Student: What is the target, and where is its site?

Tutor: It is L-threonylcarbamoyladenylate synthase from Saprospiraceae, a tRNA-modification enzyme, possibly just one domain of it. The site spans an N-terminal helix and a stretch of short helices and loops much later in the chain.

Student: The target sequence is: MNKESLQKIIDQAVNVLHQGGVLLYPADTIWGIGCDALQAEAVKKVYEIKGRNYSKPLIVLVANLEQLFEVVTSVHPRIDTLLHFHERPLTVIYPAVREAYRHLAGPDGTIGVRVVKSGFCHELLETFGKPLVSTSANISGEPSPTKFGTISSEIISQVDYALPAFTEKEMTGTPSVIARYDANGELDFIRFVQ

The starting antibody Fv, numbered sequentially along each chain, is: VH: QVQLVESGGVVVQPGGSLRLSCAASGFDISESYMHWVRQAPGKGLEWVSLIHPETSYIHYSDSVKGRFTISRDNSKNSLYLQMNSLRTEDTALYYCAKVDLGIGLRYTMDAWGQGTLVTVSS VL: QSVLTQPPSASGTPGQRVTISCSGSSAGSDVKFPNWYQHLPGTAPKLLIYSSNQRHSGVPDRFSGSKSGTSASLAISGLQSEDEADYYCAAKDSGGSVVFGGGTKLTVL

Structure prediction before any mutation:
């Protein structure tokens, strides 16, 4: 894939996001559906497409620490260090979300955020310049979508822009590692990837 | 150099069947959403059906569902519309159209053929 | 099935700006990412505007698109005689079908 063609795809995706649209796109891990995290009406559409209970929070993807700080109020120094050195995709469940993103917080006030450090998804996030909502591109309860060809027609019919299948090249094909804070501010890893 | 050439439009009686073809060149139909759109005499454009490039996703307008079948043959780079149980209201100029996945939403039809005329009359 | 409403006709004189509207109802359709097509009789339809406001390759910049809520607009500035044509908006409905507006016949006086 040449850089000019990828940039045209990214530019179209960003235009859709700015207009409150829903994407089907390759995250760094698996295919996801998502939208502009600041647009609460778009977030509702993502839940509707997914068939997901509103009490089950979506995660947010960001390209860098600056975008992370737009979503969460603080990043413990250990988390900052881990994000610099952790090579596998890592989602952290943060205890406090900024007011602009409270519609994404779970019942306990927490929010899952992943810093995507490289690849097509990183370039999409950098060009968009704002946090992106993400959830896996399957109907709730069905297997994770590791290839475009396995994504259900119901999801494809309901999103506003489905990115081309060849953009999946750099996906890991497995869900991210998940960590959260414990009572002492230490990380508690609750999902591992082998 | 994208070209779409429809063929197979003829006069047919109500209740009859007809298969339309669309020969594509300058692109690979297996990599595009493909559409049929029709225009009845004196009327506007009406979407008929689409087929997805990467899955078996196929969708029909309510007016043709159950009577028409869209299909493609990648080895011939061709799109088809099998029309059964034809009605007088199916009389129209039938266009095929494509979507460039790199620039378009599912219905951004960036290239069209010239159409083939189907007349359903007794 | 959803309906996209366009005025059946519009007119203007050379050099003027003309706007053609396209409205969906809140009950059945939201004009979220409208496309606009130009259709000259005897020719294939031509994509003008996609994704609300993006001009297709080769379309003069005097054509522009916009949207607000449940409606979309195509604007033609510096109207020329060759702009006399039928204009259609299109969008996706909630069931995933493609919907065209009824079309607007533009007459250049």
């Amino acid at each position: 894939m040449n850089k000019e063609s990828l940039q045209k795809i990214i530019d179209q995706a960003v235009n859709v996001l700015h207009q409150g649209g829903v994407l089907l796109y390759p995250a760094d891990t698996i295919w996801g559906i998502g939208c502009d995290a600041l647009q609460a009406e778009a977030v509702k559409k993502v839940y509707e497409i997914k068939g997901r209970n509103y009490s089950k929070p979506l995660i947010v993807l960001v390209a860098n620490l600056e975008q992370l700080f737009e979503v969460v109020t603080s990043v413990h120094p250990r988390i900052d260090t881990l994000l610099h050195f952790h090579e596998r995709p890592l989602t952290v469940i943060y205890p406090a979300v900024r007011e602009a993103y409270r519609h994404l917080a779970g019942p306990d006030g927490t929010i899952g955020v992943r810093v995507v450090k490289s690849g097509f998804c990183h370039e999409l996030l950098e060009t968009f310049g704002k946090p992106l909502v993400s959830t896996s591109a399957n109907i709730s309860g069905e297997p994770s979508p590791t290839k475009f060809g396995t994504i259900s027609s119901e999801i494809i019919s309901q999103v506003d822009y489905a990115l081309p299948a060849f953009t999946e090249k750099e996906m890991t094909g497995t869900p991210s590692v998940i960590a959260r804070y414990d009572a002492n501010g230490e990380l508690d890893f609750i999902r591992f990837v082998q | 150099q994208v070209q779409l050439v429809e063929s197979g439009g003829v006069v047919v009686q109500p209740g009859g069947s007809l298969r339309l073809s669309c020969a594509a060149s300058g692109f690979d139909i297996s990599e595009s959403y493909m559409h049929w759109v029709r225009q009845a005499p004196g009327k506007g454009l009406e979407w008929v059906s689409l087929i997805h490039p990467e899955t078996s996703y196929i969708h029909y307008s309510d007016s043709v569902k159950g009577r028409f079948t869209i299909s493609r043959d990648n080895s011939k780079n061709s799109l088809y519309l099998q029309m059964n149980s034809l009605r007088t209201e199916d009389t129209a100029l039938y266009y095929c159209a494509k979507v460039d996945l790199g620039i378009g939403l599912r219905y951004t039809m960036d290239a069209w053929g010239q159409g083939t005329l189907v007349t359903v009359s007794s | 099935q959803s309906v996209l409403t366009q005025p059946p006709s519009a007119s203007g004189t050379p050099g003027q700006r003309v706007t053609i509207s396209c409205s969906g109802s809140s009950a059945g359709s939201d004009v979220k990412f409208p496309n606009w097509y130009q259709h000259l009789p005897g020719t294939a339809p031509k994509l003008l505007i996609y994704s609300s406001n993006q001009r297709h390759s080769g379309v003069p910049d005097r054509f522009s698109g916009s949207k607000s809520g449940t409606s979309a607009s195509l604007a033609i500035s510096g109207l020329q005689s060759e702009d006399e044509a039928d204009y259609y908006c299109a969008a996706k409905d909630s069931g995933g079908s493609v919907v065209f507006g009824g079309g607007t016949k533009l007459t250049v006086l």

Tutor: All structures and binding changes here are computed by a model, not measured. Each round is compared with the template, the best design so far.

Student: If light-chain Gln54 to Thr were the only change, would predicted binding stay the same?

Tutor: Yes, about the same. Gln54 skims target Gln12 and Asn15, while Thr hydrogen-bonds to Asn15 for no clear gain. The template stays.

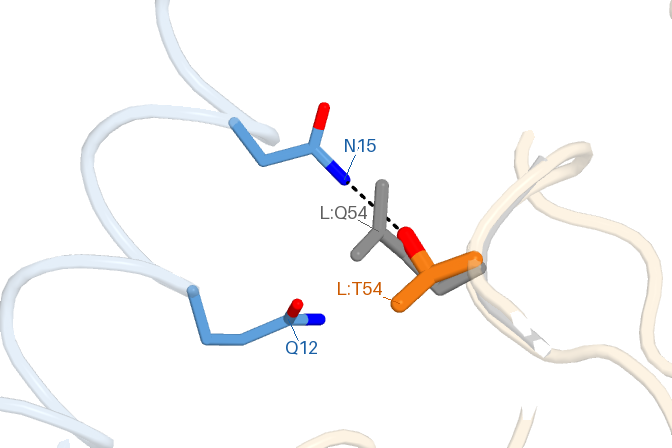
Light-chain Gln54 to Thr near target Gln12 and Asn15, with the old side chain gray, the new orange and the target blue. In every panel, a dashed line is a polar contact in that particular model; a bond that most other predictions lack is treated as absent in the text.

Student: Do heavy-chain Leu101 to Thr, Gly104 to Pro and Arg106 to Thr raise predicted binding?

Tutor: They don't; they lower it, and no pose is dependable. In the template, Leu101 and Gly104 brush target Tyr161, and Arg106 hydrogen-bonds to the backbone of target Ser157. Shorter Thr may not reach, but the swaps can't be separated.

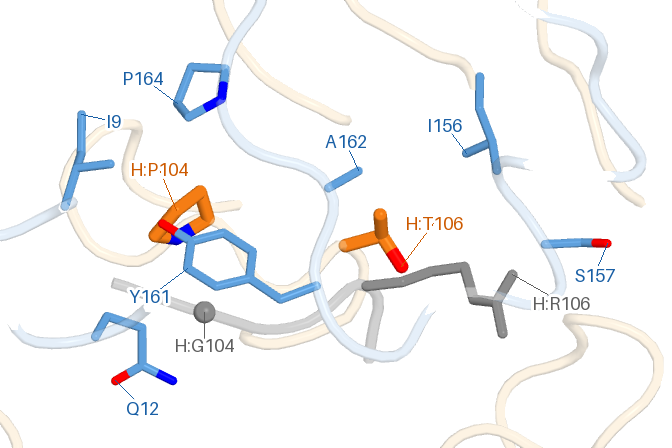
Heavy-chain Gly104 to Pro and Arg106 to Thr near target Ser157 and Tyr161.

Student: With heavy-chain Leu105 to Lys and light-chain Tyr50 to Lys, should we expect improvement?

Tutor: No, expect a steep decline, with the binder's placement uncertain. Leu105 rests against target Tyr161, and framework Tyr50 grazes target Gln12. Burying either new charge could be costly.

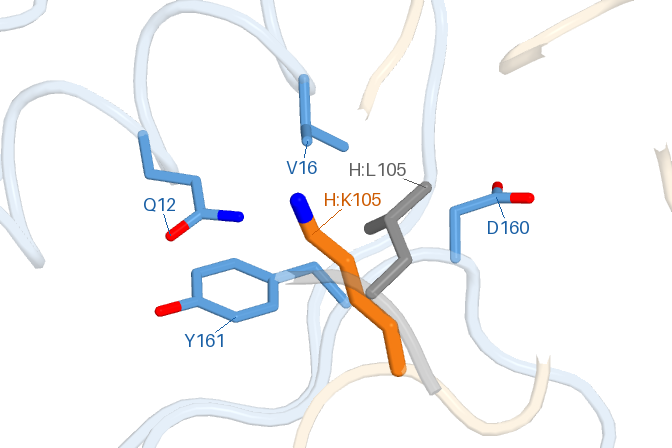
Heavy-chain Leu105 to Lys near target Val16, Asp160 and Tyr161.

Student: Compared with the template, does light-chain Ser51 to Gln improve predicted binding?

Tutor: No, it declines. Ser51 hydrogen-bonds to target Asn15 and, through its backbone, to target Gln19. Gln yields no reliable pose, perhaps because it is too long to fit against this helix.

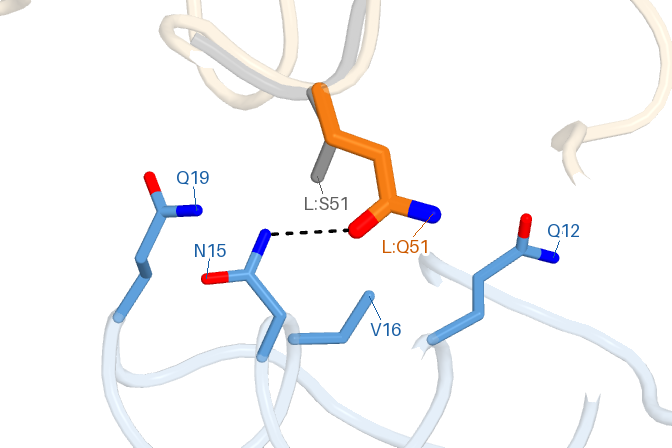
Light-chain Ser51 to Gln near target Asn15 and Gln19.

Student: Would predicted binding hold steady with heavy-chain Tyr33 to Leu, plus light-chain Phe33 to Tyr and Asn53 to Phe?

Tutor: No, it would fall sharply, leaving the pose unresolved. Heavy-chain Tyr33 and light-chain Asn53 make only glancing contacts, but light-chain Phe33 nestles against target Val16, Gln19, Gly21 and Asp160. An added hydroxyl might crowd that spot, though any of these swaps could be responsible.

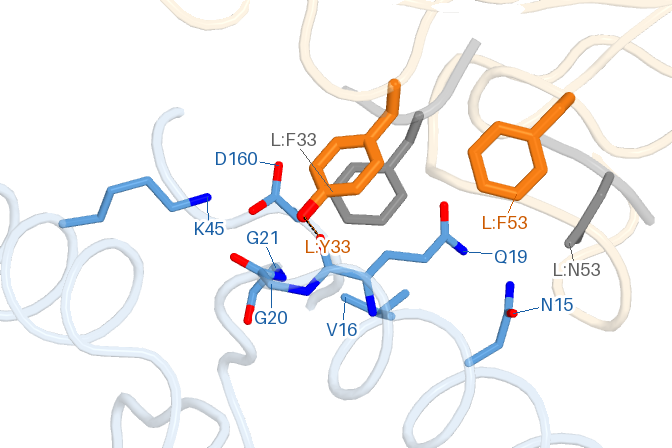
Light-chain Phe33 to Tyr and Asn53 to Phe near target Asn15, Val16, Gln19 and Asp160.

Student: Say whether light-chain Ser51 to Val raises predicted binding.

Tutor: It does, greatly, and this becomes the template. Val gives up serine's hydrogen bonds and lightly touches target Gln12, Asn15 and Gln19. Elsewhere, light-chain Gln54 gains a hydrogen bond to target Gln12, and heavy-chain Arg106 to the backbone of target Val159. Compact Val may seat the binder better, where longer Gln could not.

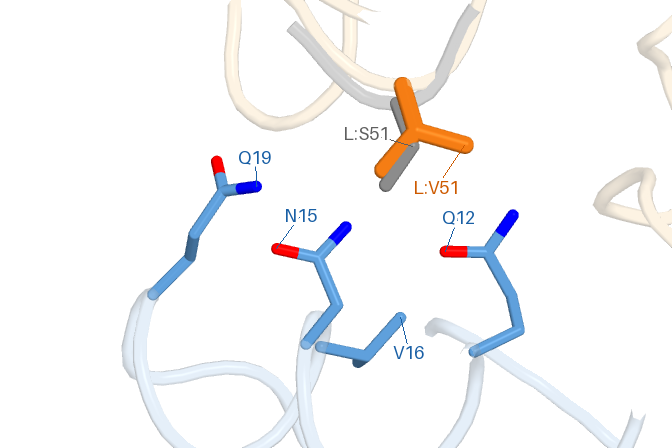
Light-chain Ser51 to Val near target Gln12, Asn15 and Gln19.

Student: If we introduce heavy-chain Gly102 to Ser, with light-chain Phe33 to Ile and Gly96 to Ser, should the binder improve?

Tutor: No, expect a large drop and no trustworthy pose. Gly102 just reaches target Lys8 and Ile9, and Gly96 target Ser157. Branched Ile may not replace Phe33's flat ring over target Val16, but its effect isn't isolated.

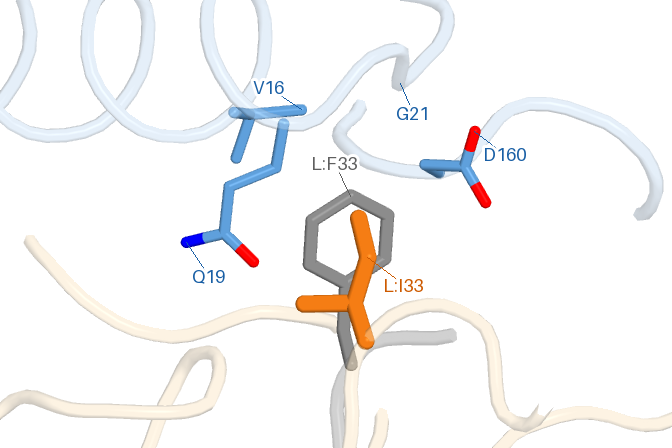
Light-chain Phe33 to Ile near target Val16, Gln19, Gly21 and Asp160.

Student: Is predicted binding better with heavy-chain Tyr57 to His, Gly104 to Arg and Arg106 to Phe?

Tutor: No, it is worse. His57 keeps tyrosine's contacts with target Ser153 and Ile156 but loses Ser157. Arg104 reaches target Pro164 and Phe166. Phe106 finds no lasting contact and cannot donate arginine's hydrogen bonds to the target backbone at Ile156, Ser157 and Val159, which may outweigh any gains.

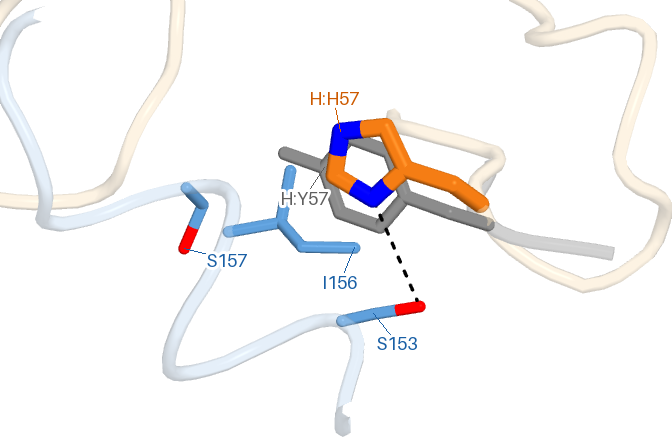
Heavy-chain Tyr57 to His near target Ser153, Ile156 and Ser157.

Student: If heavy-chain Gly104 to Pro were the only difference, would predicted binding be unchanged?

Tutor: No, it would decrease. Gly barely meets target Tyr161, whereas Pro presses against it, Gln12 and Val16. However, heavy-chain Leu105 shifts from target Tyr161 to Asp160, and heavy-chain Ile103 loses its backbone hydrogen bond to target Gln12. The loop may need glycine's flexibility.

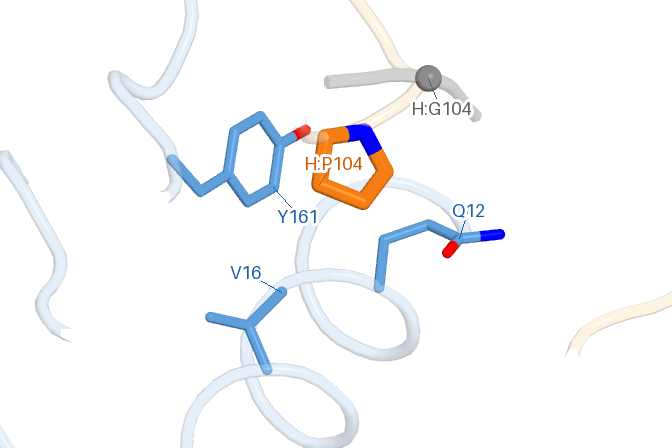
Heavy-chain Gly104 to Pro near target Gln12, Val16 and Tyr161.

Student: Does heavy-chain Leu105 to Trp raise predicted binding?

Tutor: It doesn't; it lowers it considerably, and the model cannot settle on a pose. Leu fits against target Tyr161, where the much larger indole probably lacks room.

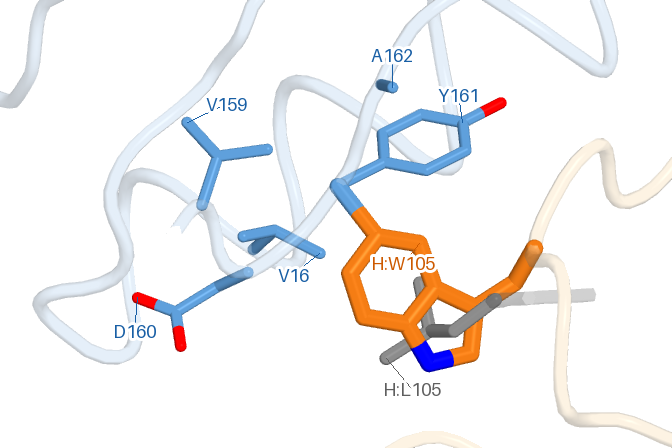
Heavy-chain Leu105 to Trp near target Val16, Asp160 and Tyr161.

Student: Should we expect improvement from heavy-chain Gly104 to Glu?

Tutor: No, expect a major decline. Like Gly, Glu only grazes target Tyr161, adding faint contact with Ala162 and Pro164. The hydrogen bonds gained with light-chain Val51 disappear, although light-chain Lys92 gains one to the backbone of target Ser157. Again, replacing this glycine seems to disturb the wider interface.

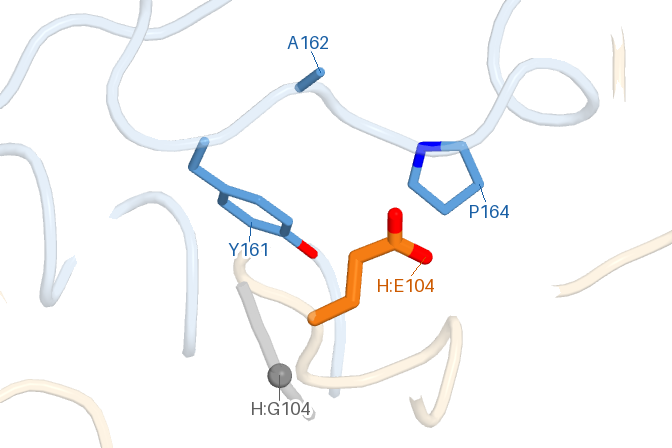
Heavy-chain Gly104 to Glu near target Tyr161, Ala162 and Pro164.

Student: Against the template, does heavy-chain His52 to Val, with light-chain Lys92 to Ser and Gly96 to Tyr, improve predicted binding?

Tutor: Yes, it improves, and all three enter the template. Val52 loosens histidine's contact with target Phe148, and Ser92 drops lysine's faint contacts. Where Gly96 hardly touched, Tyr lies against target Ile156 and Ser157 and hydrogen-bonds to Ser153. Heavy-chain Tyr57 also gains a hydrogen bond to the backbone of target Ile151. Tyr96 plausibly fills a gap, but the credit belongs to the set.

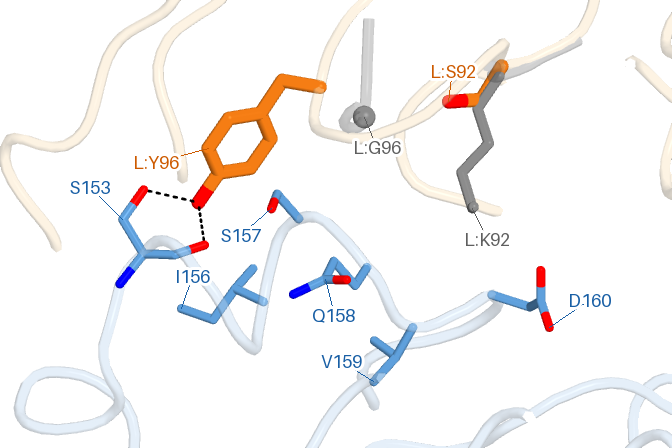
Light-chain Gly96 to Tyr and Lys92 to Ser near target Ser153, Ile156 and Ser157.

Student: Would predicted binding remain the same with heavy-chain Glu54 to Asp, plus light-chain Phe33 to Tyr and Tyr50 to Asn?

Tutor: No, it would drop steeply, with no convincing pose. Glu54 and Tyr50 touch the target only lightly, so disturbing Phe33's packing against target Val16 and its neighbors is a suspect, though unproven.

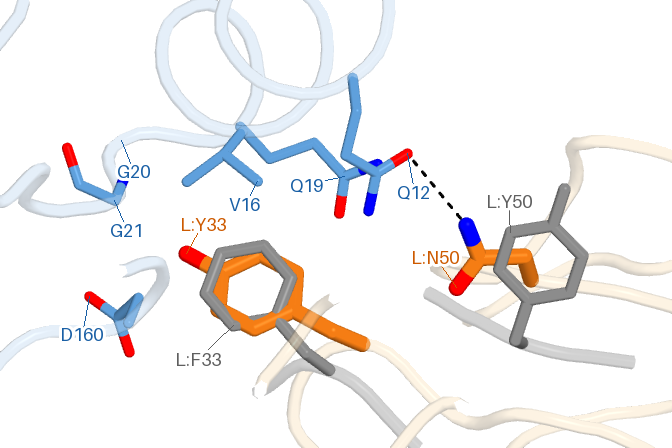
Light-chain Phe33 to Tyr and Tyr50 to Asn near target Gln12, Val16 and Gln19.

Student: Say whether heavy-chain Leu101 to Val and light-chain Lys32 to Arg raise predicted binding.

Tutor: They do, and both join the template. Val101 keeps leucine's packing on target Pro164 and its backbone hydrogen bond to target Tyr161, which heavy-chain Gly102 now also bonds to. Arg32 retains lysine's salt bridge to target Asp160 and hydrogen bond to the backbone of target Gly20. It also leans on target Lys45 despite their like charges. Either swap could drive the gain.

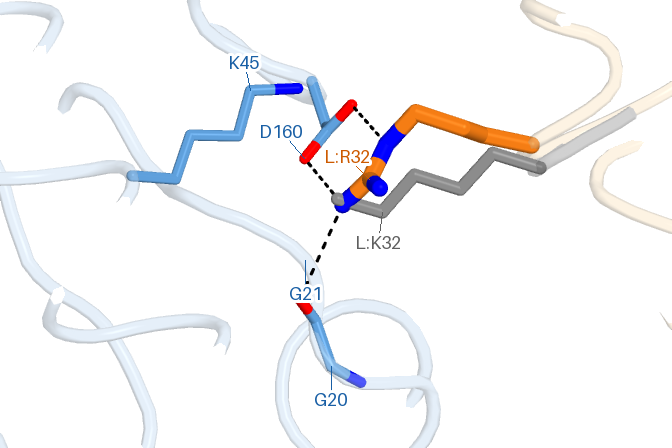
Light-chain Lys32 to Arg near target Gly20, Lys45 and Asp160.

Student: If we introduce heavy-chain Leu105 to Pro, should the binder improve?

Tutor: No, expect a large loss. Leucine's packing on target Tyr161 dwindles to slight contact with it and Asp160. Pro is probably too short, and may constrain the loop.

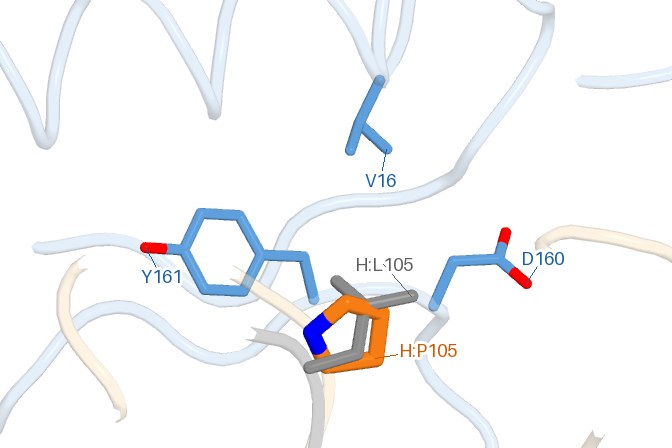
Heavy-chain Leu105 to Pro near target Asp160 and Tyr161.

Student: Compared with the template, does heavy-chain Thr55 to Trp improve predicted binding?

Tutor: No, it declines sharply. Trp keeps threonine's contact with target Phe148 and adds packing and a hydrogen bond at target Gly149, while heavy-chain Glu54 loses target Ala165. These contacts don't explain so large a drop.

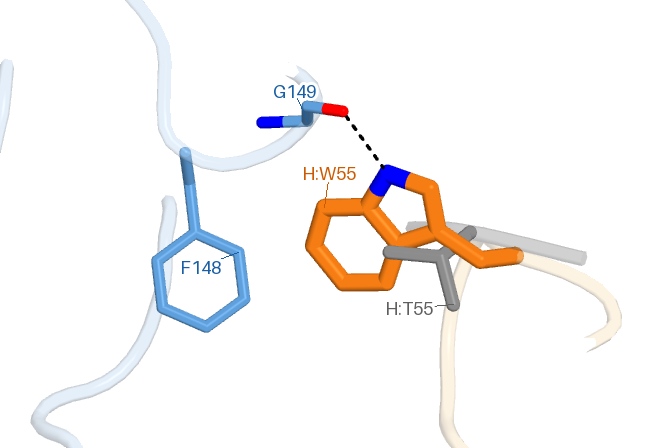
Heavy-chain Thr55 to Trp near target Phe148 and Gly149.

Student: Which design is best overall?

Tutor: The template carrying heavy-chain His52 to Val and Leu101 to Val, and light-chain Lys32 to Arg, Ser51 to Val, Lys92 to Ser and Gly96 to Tyr. It is predicted to bind far better than the start, with a confidently modelled interface.

Its sequence is: VH: QVQLVESGGVVVQPGGSLRLSCAASGFDISESYMHWVRQAPGKGLEWVSLIVPETSYIHYSDSVKGRFTISRDNSKNSLYLQMNSLRTEDTALYYCAKVDVGIGLRYTMDAWGQGTLVTVSS VL: QSVLTQPPSASGTPGQRVTISCSGSSAGSDVRFPNWYQHLPGTAPKLLIYVSNQRHSGVPDRFSGSKSGTSASLAISGLQSEDEADYYCAASDSGYSVVFGGGTKLTVL

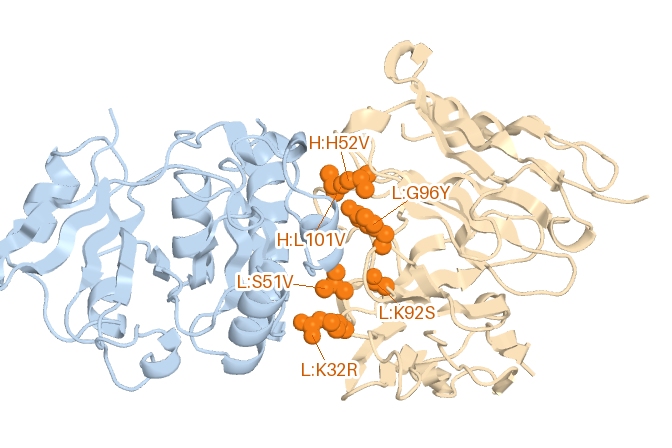
The whole final complex, with the target pale blue, the binder pale orange and side chains differing from the start as orange spheres.

Student: What does this target want from a binder?

Tutor: Single swaps give the clearest lessons. The predictions favor compact Val at light-chain 51 against the N-terminal helix, and flexible Gly104 and medium-sized, hydrophobic Leu105 in the heavy chain beside target Tyr161.

Less directly, they favor light-chain Phe33 over target Val16, and a positive charge at light-chain 32 for target Asp160. Heavy-chain Tyr57 and light-chain Tyr96 supply rings and hydroxyls around target Ser153 and Ile156, while heavy-chain Arg106 donates hydrogen bonds to the nearby target backbone.

They disfavor Gln at light-chain 51 and, in the heavy chain, Pro or Glu at 104, Trp or Pro at 105, and Trp at 55. Extra contacts alone don't ensure better predicted binding.